# A nanobody against a Bacillaceae sulfurtransferase

The target, a sulfurtransferase from Bacillaceae: MASKVAPNEVKERRDQAETEIIDVRTQDEVEEGMIPNAHHIPLDQVEEKIDQLDKDTEYITVCGSGKRADKAADLLNDRGYQAKTMEGGMQAWDGKVTK

The starting nanobody, numbered sequentially along its chain: QVQLVESGGGLVQAGGSLRLSCAASGSISNIRYMGWYRQAPGKQRELVATINSGGSLEYADSVKGRFTISRDNAKNTVYLQMNSLKPEDTAVYYCRHKHLDLMPGESYWGQGTQVTVSS

Folding the sequences together gives this model.
């Protein structure tokens, strides 16, 4: 349901002021590395924090393979946010990570 | 807590120049982006110029070539040099910061400074 964004496009978009990346993986997973400047909100916390998000921002959700990120993006889009999923998740990411 | 204070606005004739300043105070170590937005009467607030922590710049098409964003990290200050001003640049100009430790999409905003360009 949610639109996809290729990892190469995410590399370019992450520097834009109107785009935020949300990594929805578990704490243990993100401790192995996250996309620089990504925000960590585990999937099971997205719904409870969703009202705190700004609606004039475009969100890109990220997980390991894409499935959890799709669910997170669907929750956001159902609530009137603009969200897309990074295709292939972190498994497809070949850019820098921070720990 | 971060506070943003804009200065440098005012009345100027078309073709003139102004330099806006935005001084930040408080906890400023996690800044992702600093920038300027403007809102004219009856219009939506729009992005004018931003600079991220790595130095990448973004400008609205309507100001490219006329406005320049810059920063002084020692003073925690971001500037907007506005040249070749036009009446359509008349607006309240707001300073915005995005910080990594805020919720996604959250920002600090200044109070705004009026820029009026007379023909």

The site combined a polar stretch of the target, from Arg14 to Glu20, with a largely hydrophobic patch formed by Ile22, His39, Ile41, Leu53 and Tyr59. The binder's CDR3 covered that patch with Pro104, while its Arg32 and Lys98 formed salt bridges to the target's Glu20. All structures and binding outcomes here were computed, and none was measured at the bench.

## Round 1: Thr50Lys, Lys98His and Met103His

According to the prediction, the Thr50Lys, Lys98His and Met103His variant bound worse than the running best, still the starting design. Thr50 in CDR2 had rested against the target's Ala17, Lys98 had hydrogen-bonded to the Ala17 backbone besides pairing with Glu20, and Met103 had lain against Lys49 and Gln52. The variant could not be placed reliably, and no single replacement could be blamed.

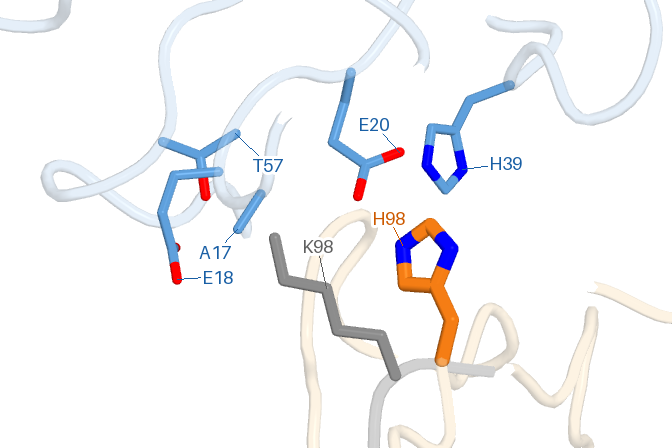
Lys98His near the target's Ala17 and Glu20, with the old side chain gray, the new one orange and target residues blue. Each close-up shows one of several predicted models, with close polar atoms joined by dashes; only those that persist from model to model count as bonds in the text.

## Round 2: Arg32Phe, Leu100Tyr and Leu102Thr

The predicted consequence of Arg32Phe, Leu100Tyr and Leu102Thr was weakened binding. Phenylalanine could not reproduce the salt bridge from Arg32, in CDR1, to the target's Glu20, which may have mattered. However, the CDR3 leucines that met Asn37 and grazed His39 changed too, and the new arrangement was uncertain.

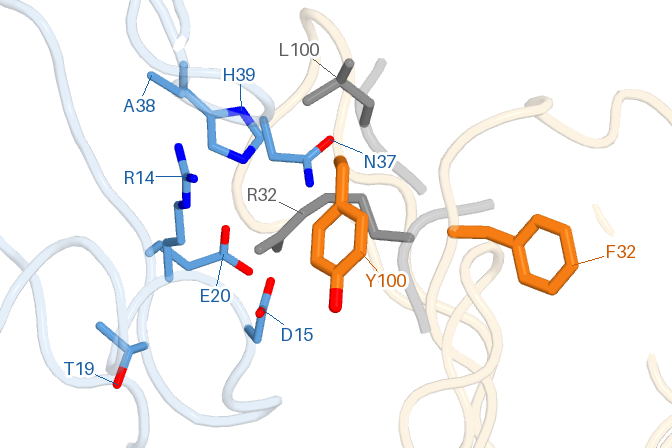
Arg32Phe and Leu100Tyr, laid onto the earlier pose, near the target's Glu20 and Asn37.

## Round 3: Met103Asp

In the Met103Asp variant, the binder's modelled hold on the target was weaker. Methionine had packed against the target's Lys49 and Gln52. No dependable pose emerged, but a short, charged aspartate probably could not replace that long, nonpolar surface, even with a lysine nearby.

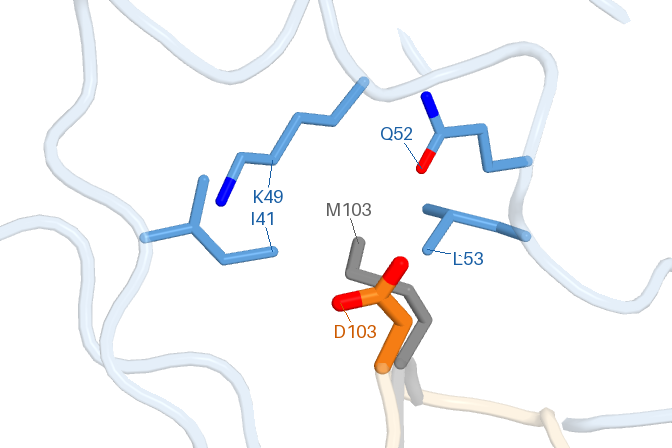
Met103Asp beside the target's Lys49, Gln52 and Leu53.

## Round 4: Gly105Glu

The Gly105Glu variant was predicted to bind worse than the running best. This CDR3 glycine had skimmed the target's Glu20, Asp54, Thr57 and Tyr59. Although the variant's position was unresolved, a side chain here may have crowded the loop, and an acidic one would also have faced like charges.

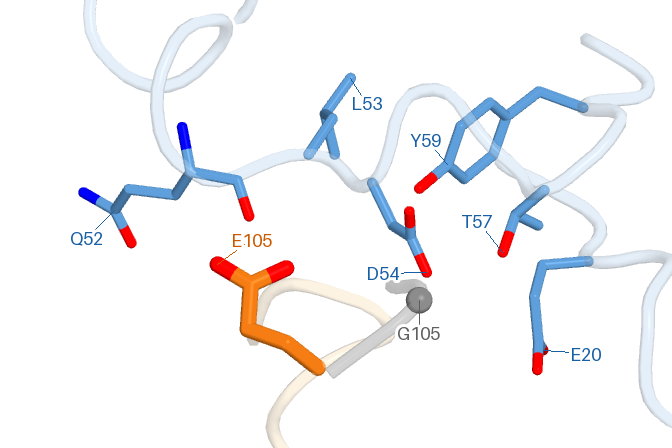
Gly105Glu near the target's Glu20, Asp54 and Tyr59.

## Round 5: Ser56Leu and Gly105Asp

Together, Ser56Leu and Gly105Asp weakened predicted binding. Ser56 in CDR2 had only brushed the target's Asp15. With no trustworthy placement to inspect, I would suspect another acid near Glu20 and Asp54, though the leucine could have contributed.

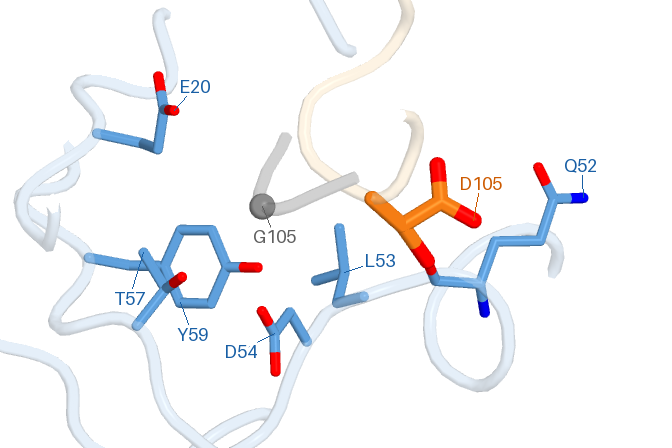
Gly105Asp near the target's Glu20, Asp54 and Thr57.

## Round 6: Tyr33His and Lys98Ile

With Tyr33His and Lys98Ile, the computed hold was weaker. Tyr33 in CDR1 had hydrogen-bonded to the target's backbone from Arg14 to Gln16 and packed along Asp15 to Ala17. Histidine has less reach, and isoleucine cannot make the polar contacts of Lys98, but the poorly defined complex did not separate these effects.

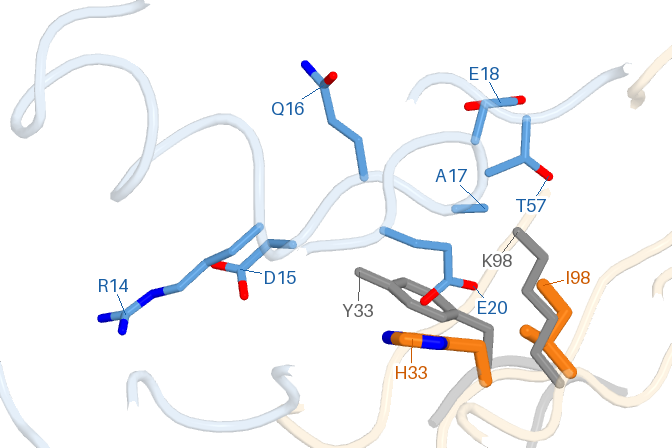
Tyr33His and Lys98Ile, laid onto the earlier pose, near the target's Asp15, Ala17 and Glu20.

## Round 7: Glu58Thr and Gly105Gln

By prediction, the Glu58Thr and Gly105Gln variant bound worse than the running best, and its pose was unclear. Glu58 in CDR2 had made only glancing contact with the target's Gln16 and Ala17. Glutamine is neutral, so if position 105 was responsible, charge was not the whole explanation.

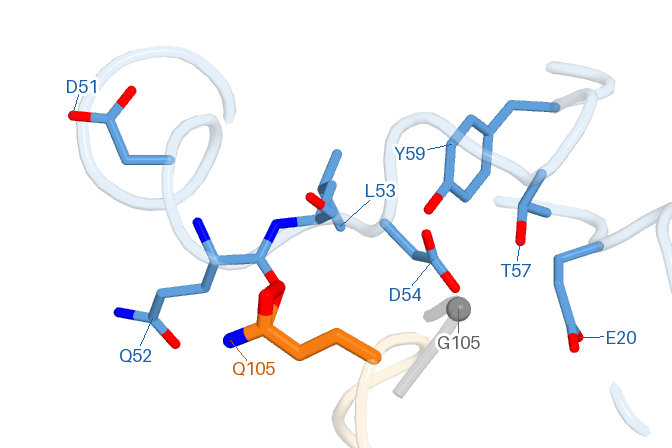
Gly105Gln near the target's Glu20, Asp54 and Tyr59.

## Round 8: Ser56Asn and Gly105His

The computed effect of Ser56Asn and Gly105His was weakened binding, again without a settled placement. Asparagine kept the position by the target's Asp15 polar, while histidine put a ring where glycine had approached Tyr59. Limited room at position 105, or a need for glycine's flexibility, would fit every replacement tried there.

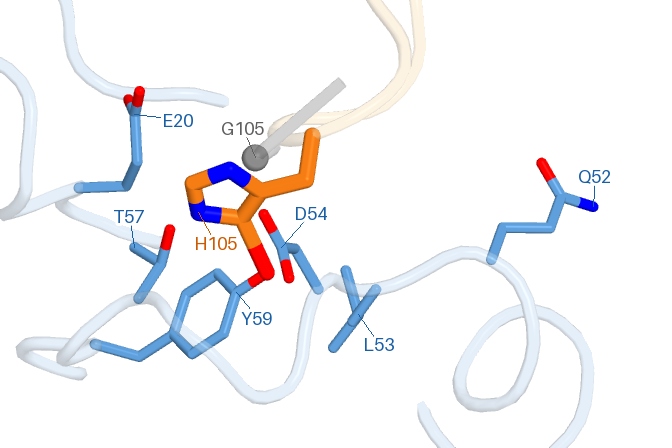
Gly105His near the target's Asp54, Thr57 and Tyr59.

## Round 9: Glu106Gly

In the Glu106Gly variant, the predicted hold was essentially unchanged. This CDR3 glutamate had scarcely reached the target's Gln52 and Asp54, so it probably contributed little. The variant's pose was uncertain, and the glycine was not kept.

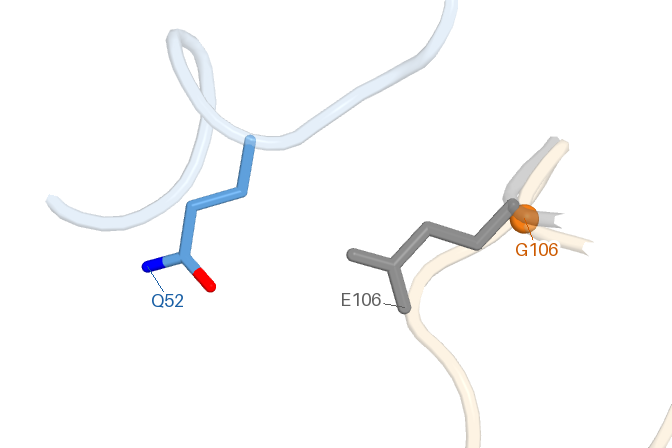
Glu106Gly beside the target's Gln52.

## Round 10: Lys98Arg

According to the prediction, the Lys98Arg variant bound about as well as the running best, which stayed in place. Arginine could in principle serve the target's Glu20 and Ala17 backbone as lysine had, but the model was too uncertain to show this.

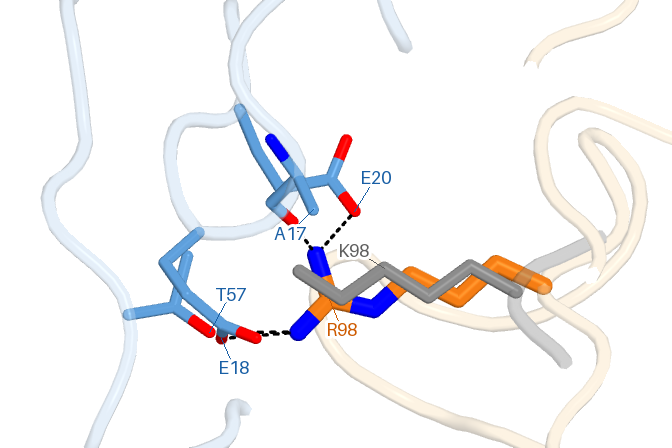
Lys98Arg near the target's Ala17 and Glu20.

## Round 11: Leu100Phe, Pro104Arg and Gly105Ala

Combining Leu100Phe, Pro104Arg and Gly105Ala weakened modelled binding and left the pose in doubt. Pro104 had nestled into the target's hydrophobic patch, its backbone hydrogen-bonded to Tyr59. A long, charged arginine seemed ill suited there, although the added bulk at positions 100 and 105 may also have hurt.

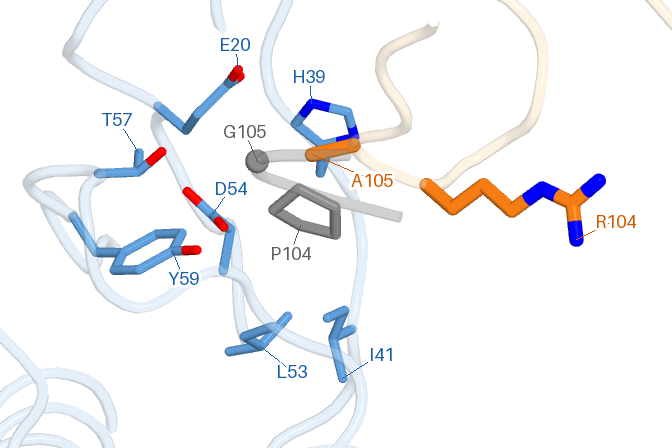
Pro104Arg and Gly105Ala, laid onto the earlier pose, near the target's Ile41, Leu53 and Tyr59.

## Round 12: Tyr33Gln and Glu106Asp

With Tyr33Gln and Glu106Asp, the binder's predicted hold was stronger, and this became the running best. Gln33 retained only the packing on the target's Ala17, and Asp106 made no lasting contact. Elsewhere on the binder, Leu47 now met Ala17, Asn52 hydrogen-bonded to the Asp15 backbone, and Ser56 bonded to Asp15 too. Removing the ring may have let CDR2 settle closer, but neither replacement was tested alone.

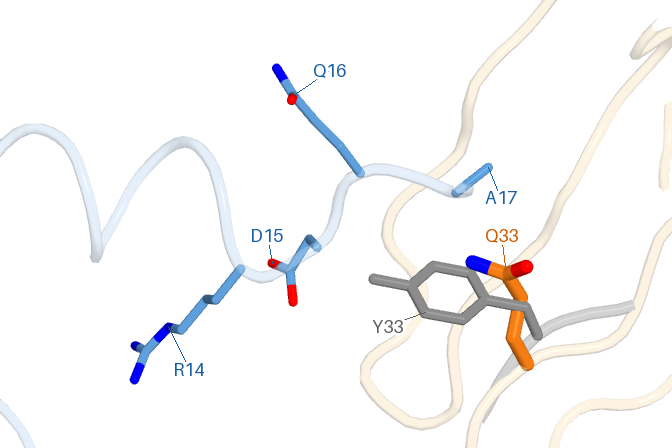
Tyr33Gln beside the target's Arg14, Asp15, Gln16 and Ala17.

## Round 13: Ser53Asn

The Ser53Asn variant was predicted to bind better than the running best and was carried forward. In CDR2, serine had hardly reached the target's Asn37, whereas asparagine hydrogen-bonded to it, plausibly thanks to its longer amide side chain. The binder's Gln33 also gained a bond to the Asp15 backbone as Asn52 lost one, and Leu100 stopped packing against the target's His39.

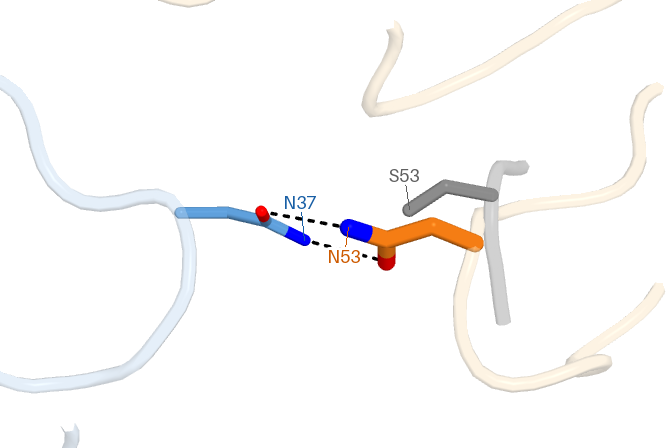
Ser53Asn beside the target's Asn37.

## Round 14: Ser56Met, Met103Ser and Gly105Asp

The predicted consequence of Ser56Met, Met103Ser and Gly105Asp was greatly weakened binding, with no reliable placement. Methionine lacked the hydroxyl with which Ser56 bonded to the target's Asp15, and serine offered little surface to Lys49 and Gln52. Aspartate also put an acid where the Gly105 backbone now bonded to Glu20. Any of these could have contributed.

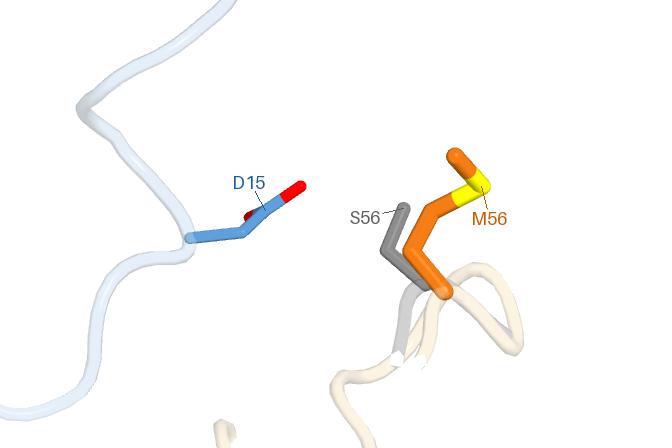
Ser56Met, laid onto the earlier pose, beside the target's Asp15.

## Round 15: Arg32Lys, Lys98Leu and Met103Thr

In the Arg32Lys, Lys98Leu and Met103Thr variant, the modelled hold was far weaker. Both salt bridges to the target's Glu20 were at stake, since Lys32 kept the charge with a different geometry and Leu98 had none. Threonine also shortened the side chain facing Lys49 and Gln52. The ill-defined pose left the cause open.

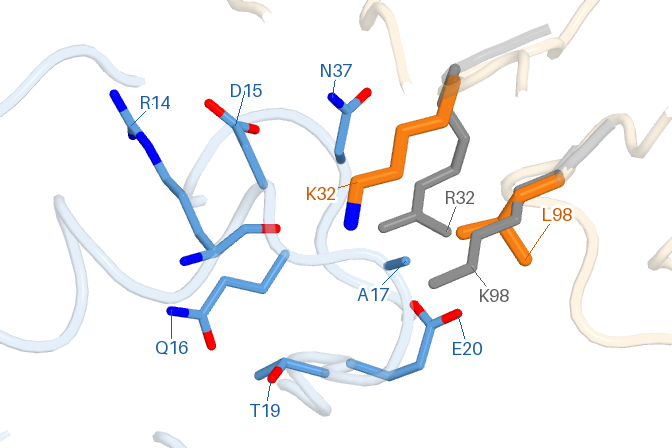
Arg32Lys and Lys98Leu, laid onto the earlier pose, near the target's Ala17, Glu20 and Asn37.

## Round 16: Asn53Gly, Leu100Tyr and Met103Phe

By prediction, the Asn53Gly, Leu100Tyr and Met103Phe variant bound far worse than the running best. Glycine removed the amide that bonded to the target's Asn37, while rigid rings replaced the aliphatic side chains against Asn37, Lys49 and Gln52. They may have fitted badly, but the complex was too uncertain to tell.

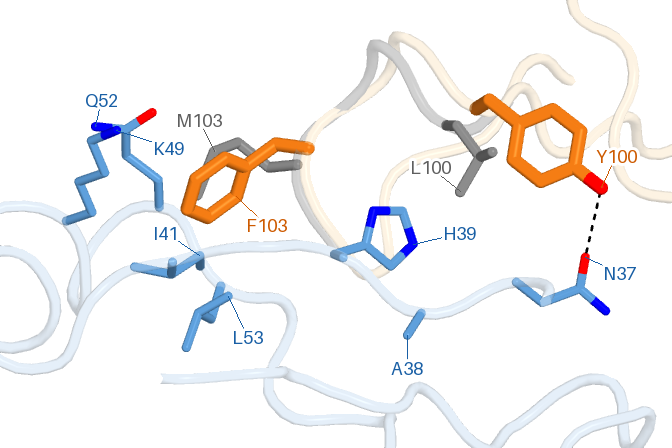
Leu100Tyr and Met103Phe near the target's Asn37, Lys49 and Gln52.

## Round 17: Ser56Thr

Ser56Thr preserved predicted binding. Threonine hydrogen-bonded to the target's Asp15 and packed against it just as serine had, suggesting that the hydroxyl did the work and the extra methyl added little. The running best kept its serine.

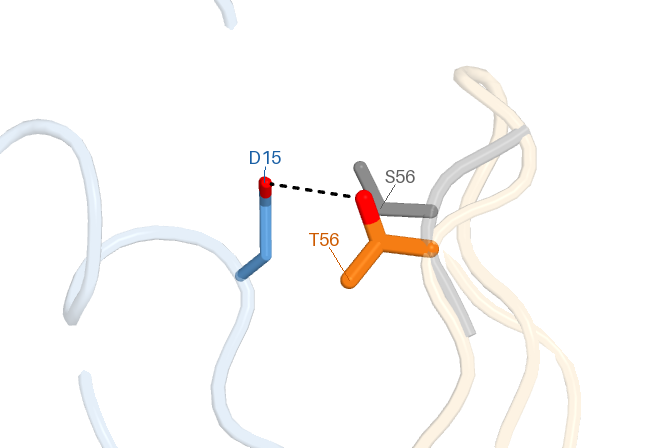
Ser56Thr beside the target's Asp15.

## Round 18: Asn52Lys and Glu58Asn

With Asn52Lys and Glu58Asn, the computed hold was much weaker and the pose unresolved. Asn52 had still hydrogen-bonded to the target's Asp15 and packed against it, while Glu58 bonded to the Ala17 backbone. Lysine might seem a natural partner for aspartate, but it may have been too long here, or Asn58 too short.

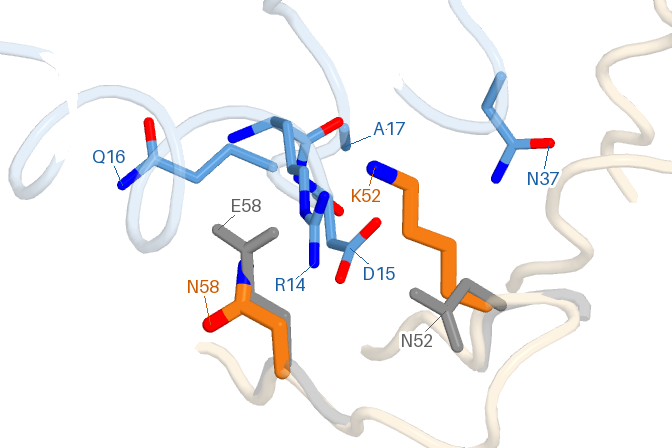
Asn52Lys and Glu58Asn, laid onto the earlier pose, near the target's Asp15 and Ala17.

## Round 19: Gln33Tyr, Met34Glu and Lys98Asn

According to the prediction, the Gln33Tyr, Met34Glu and Lys98Asn variant bound far better than the running best and replaced it. The binder shifted on the target. The restored Tyr33 packed against Asn37, whereas Gln33 had bonded to the Asp15 backbone. Asn98 gave up lysine's salt bridge and backbone bond, only grazing Glu20 and His39, and position 34 made no sustained contact before or after.

The binder's Arg32 left Glu20 to hydrogen-bond and pack with His39. Its framework Tyr37 lost a bond to Glu18 and settled against Ala17, which Leu47 no longer packed against. The gain probably came from this reseating as a whole, and no single replacement could be credited.

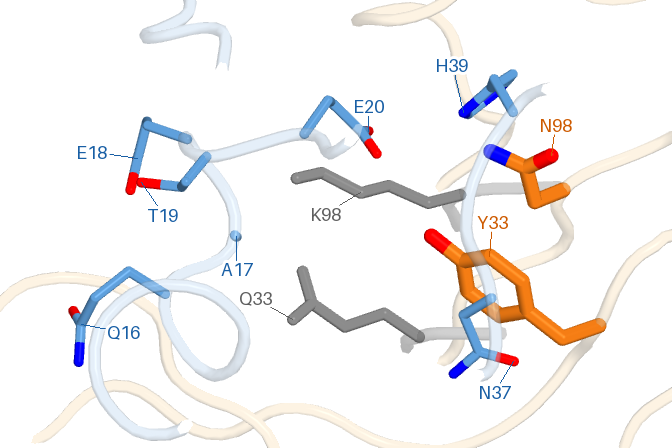
Gln33Tyr and Lys98Asn near the target's Glu20, Asn37 and His39.

## What this target wants from a binder

The overall best design came from round 19: QVQLVESGGGLVQAGGSLRLSCAASGSISNIRYEGWYRQAPGKQRELVATINNGGSLEYADSVKGRFTISRDNAKNTVYLQMNSLKPEDTAVYYCRHNHLDLMPGDSYWGQGTQVTVSS

It differed from the start by Met34Glu, Ser53Asn, Lys98Asn and Glu106Asp, and was predicted to bind far better, with a confidently modelled interface.

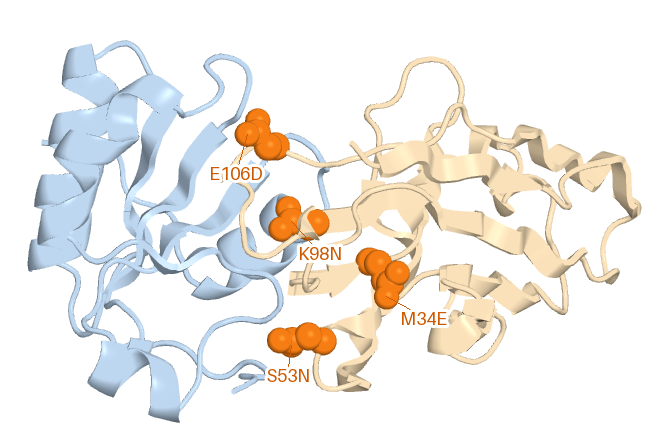
The whole final complex, target pale blue and binder pale orange, with side chains that differ from the start as orange spheres.

The predictions favored a nonpolar CDR3 tip: a compact Pro104 in the target's hydrophobic patch, its backbone bonded to Tyr59, and a long, flexible Met103 against Lys49, Gln52 and Leu53. They also favored glycine at position 105. Every variant that replaced one of these residues was predicted to bind worse, though only Met103Asp and Gly105Glu were tested alone.

Around that tip, the favored pose used charged and polar partners. The binder's Arg96 paired with the target's Glu20, and its Glu58 paired with Arg14 and Lys96 while packing on Pro36. Arg32 engaged the target's His39, Thr50 and Tyr33 met its Asn37, and Ser56 and the Leu57 backbone bonded to its Lys96. The framework contributed too, with the Arg45 and Leu47 backbones bonding to those of the target's Ala17 and Asp15, and the aromatic Tyr37 and Trp109 packing against Ala17.

The predictions argued against an acid at position 103, added bulk at 105 and, less directly, charge in the hydrophobic patch. They did not require any particular salt bridge to survive: the target's Glu20 kept a basic partner, but the best design supplied it from a different position.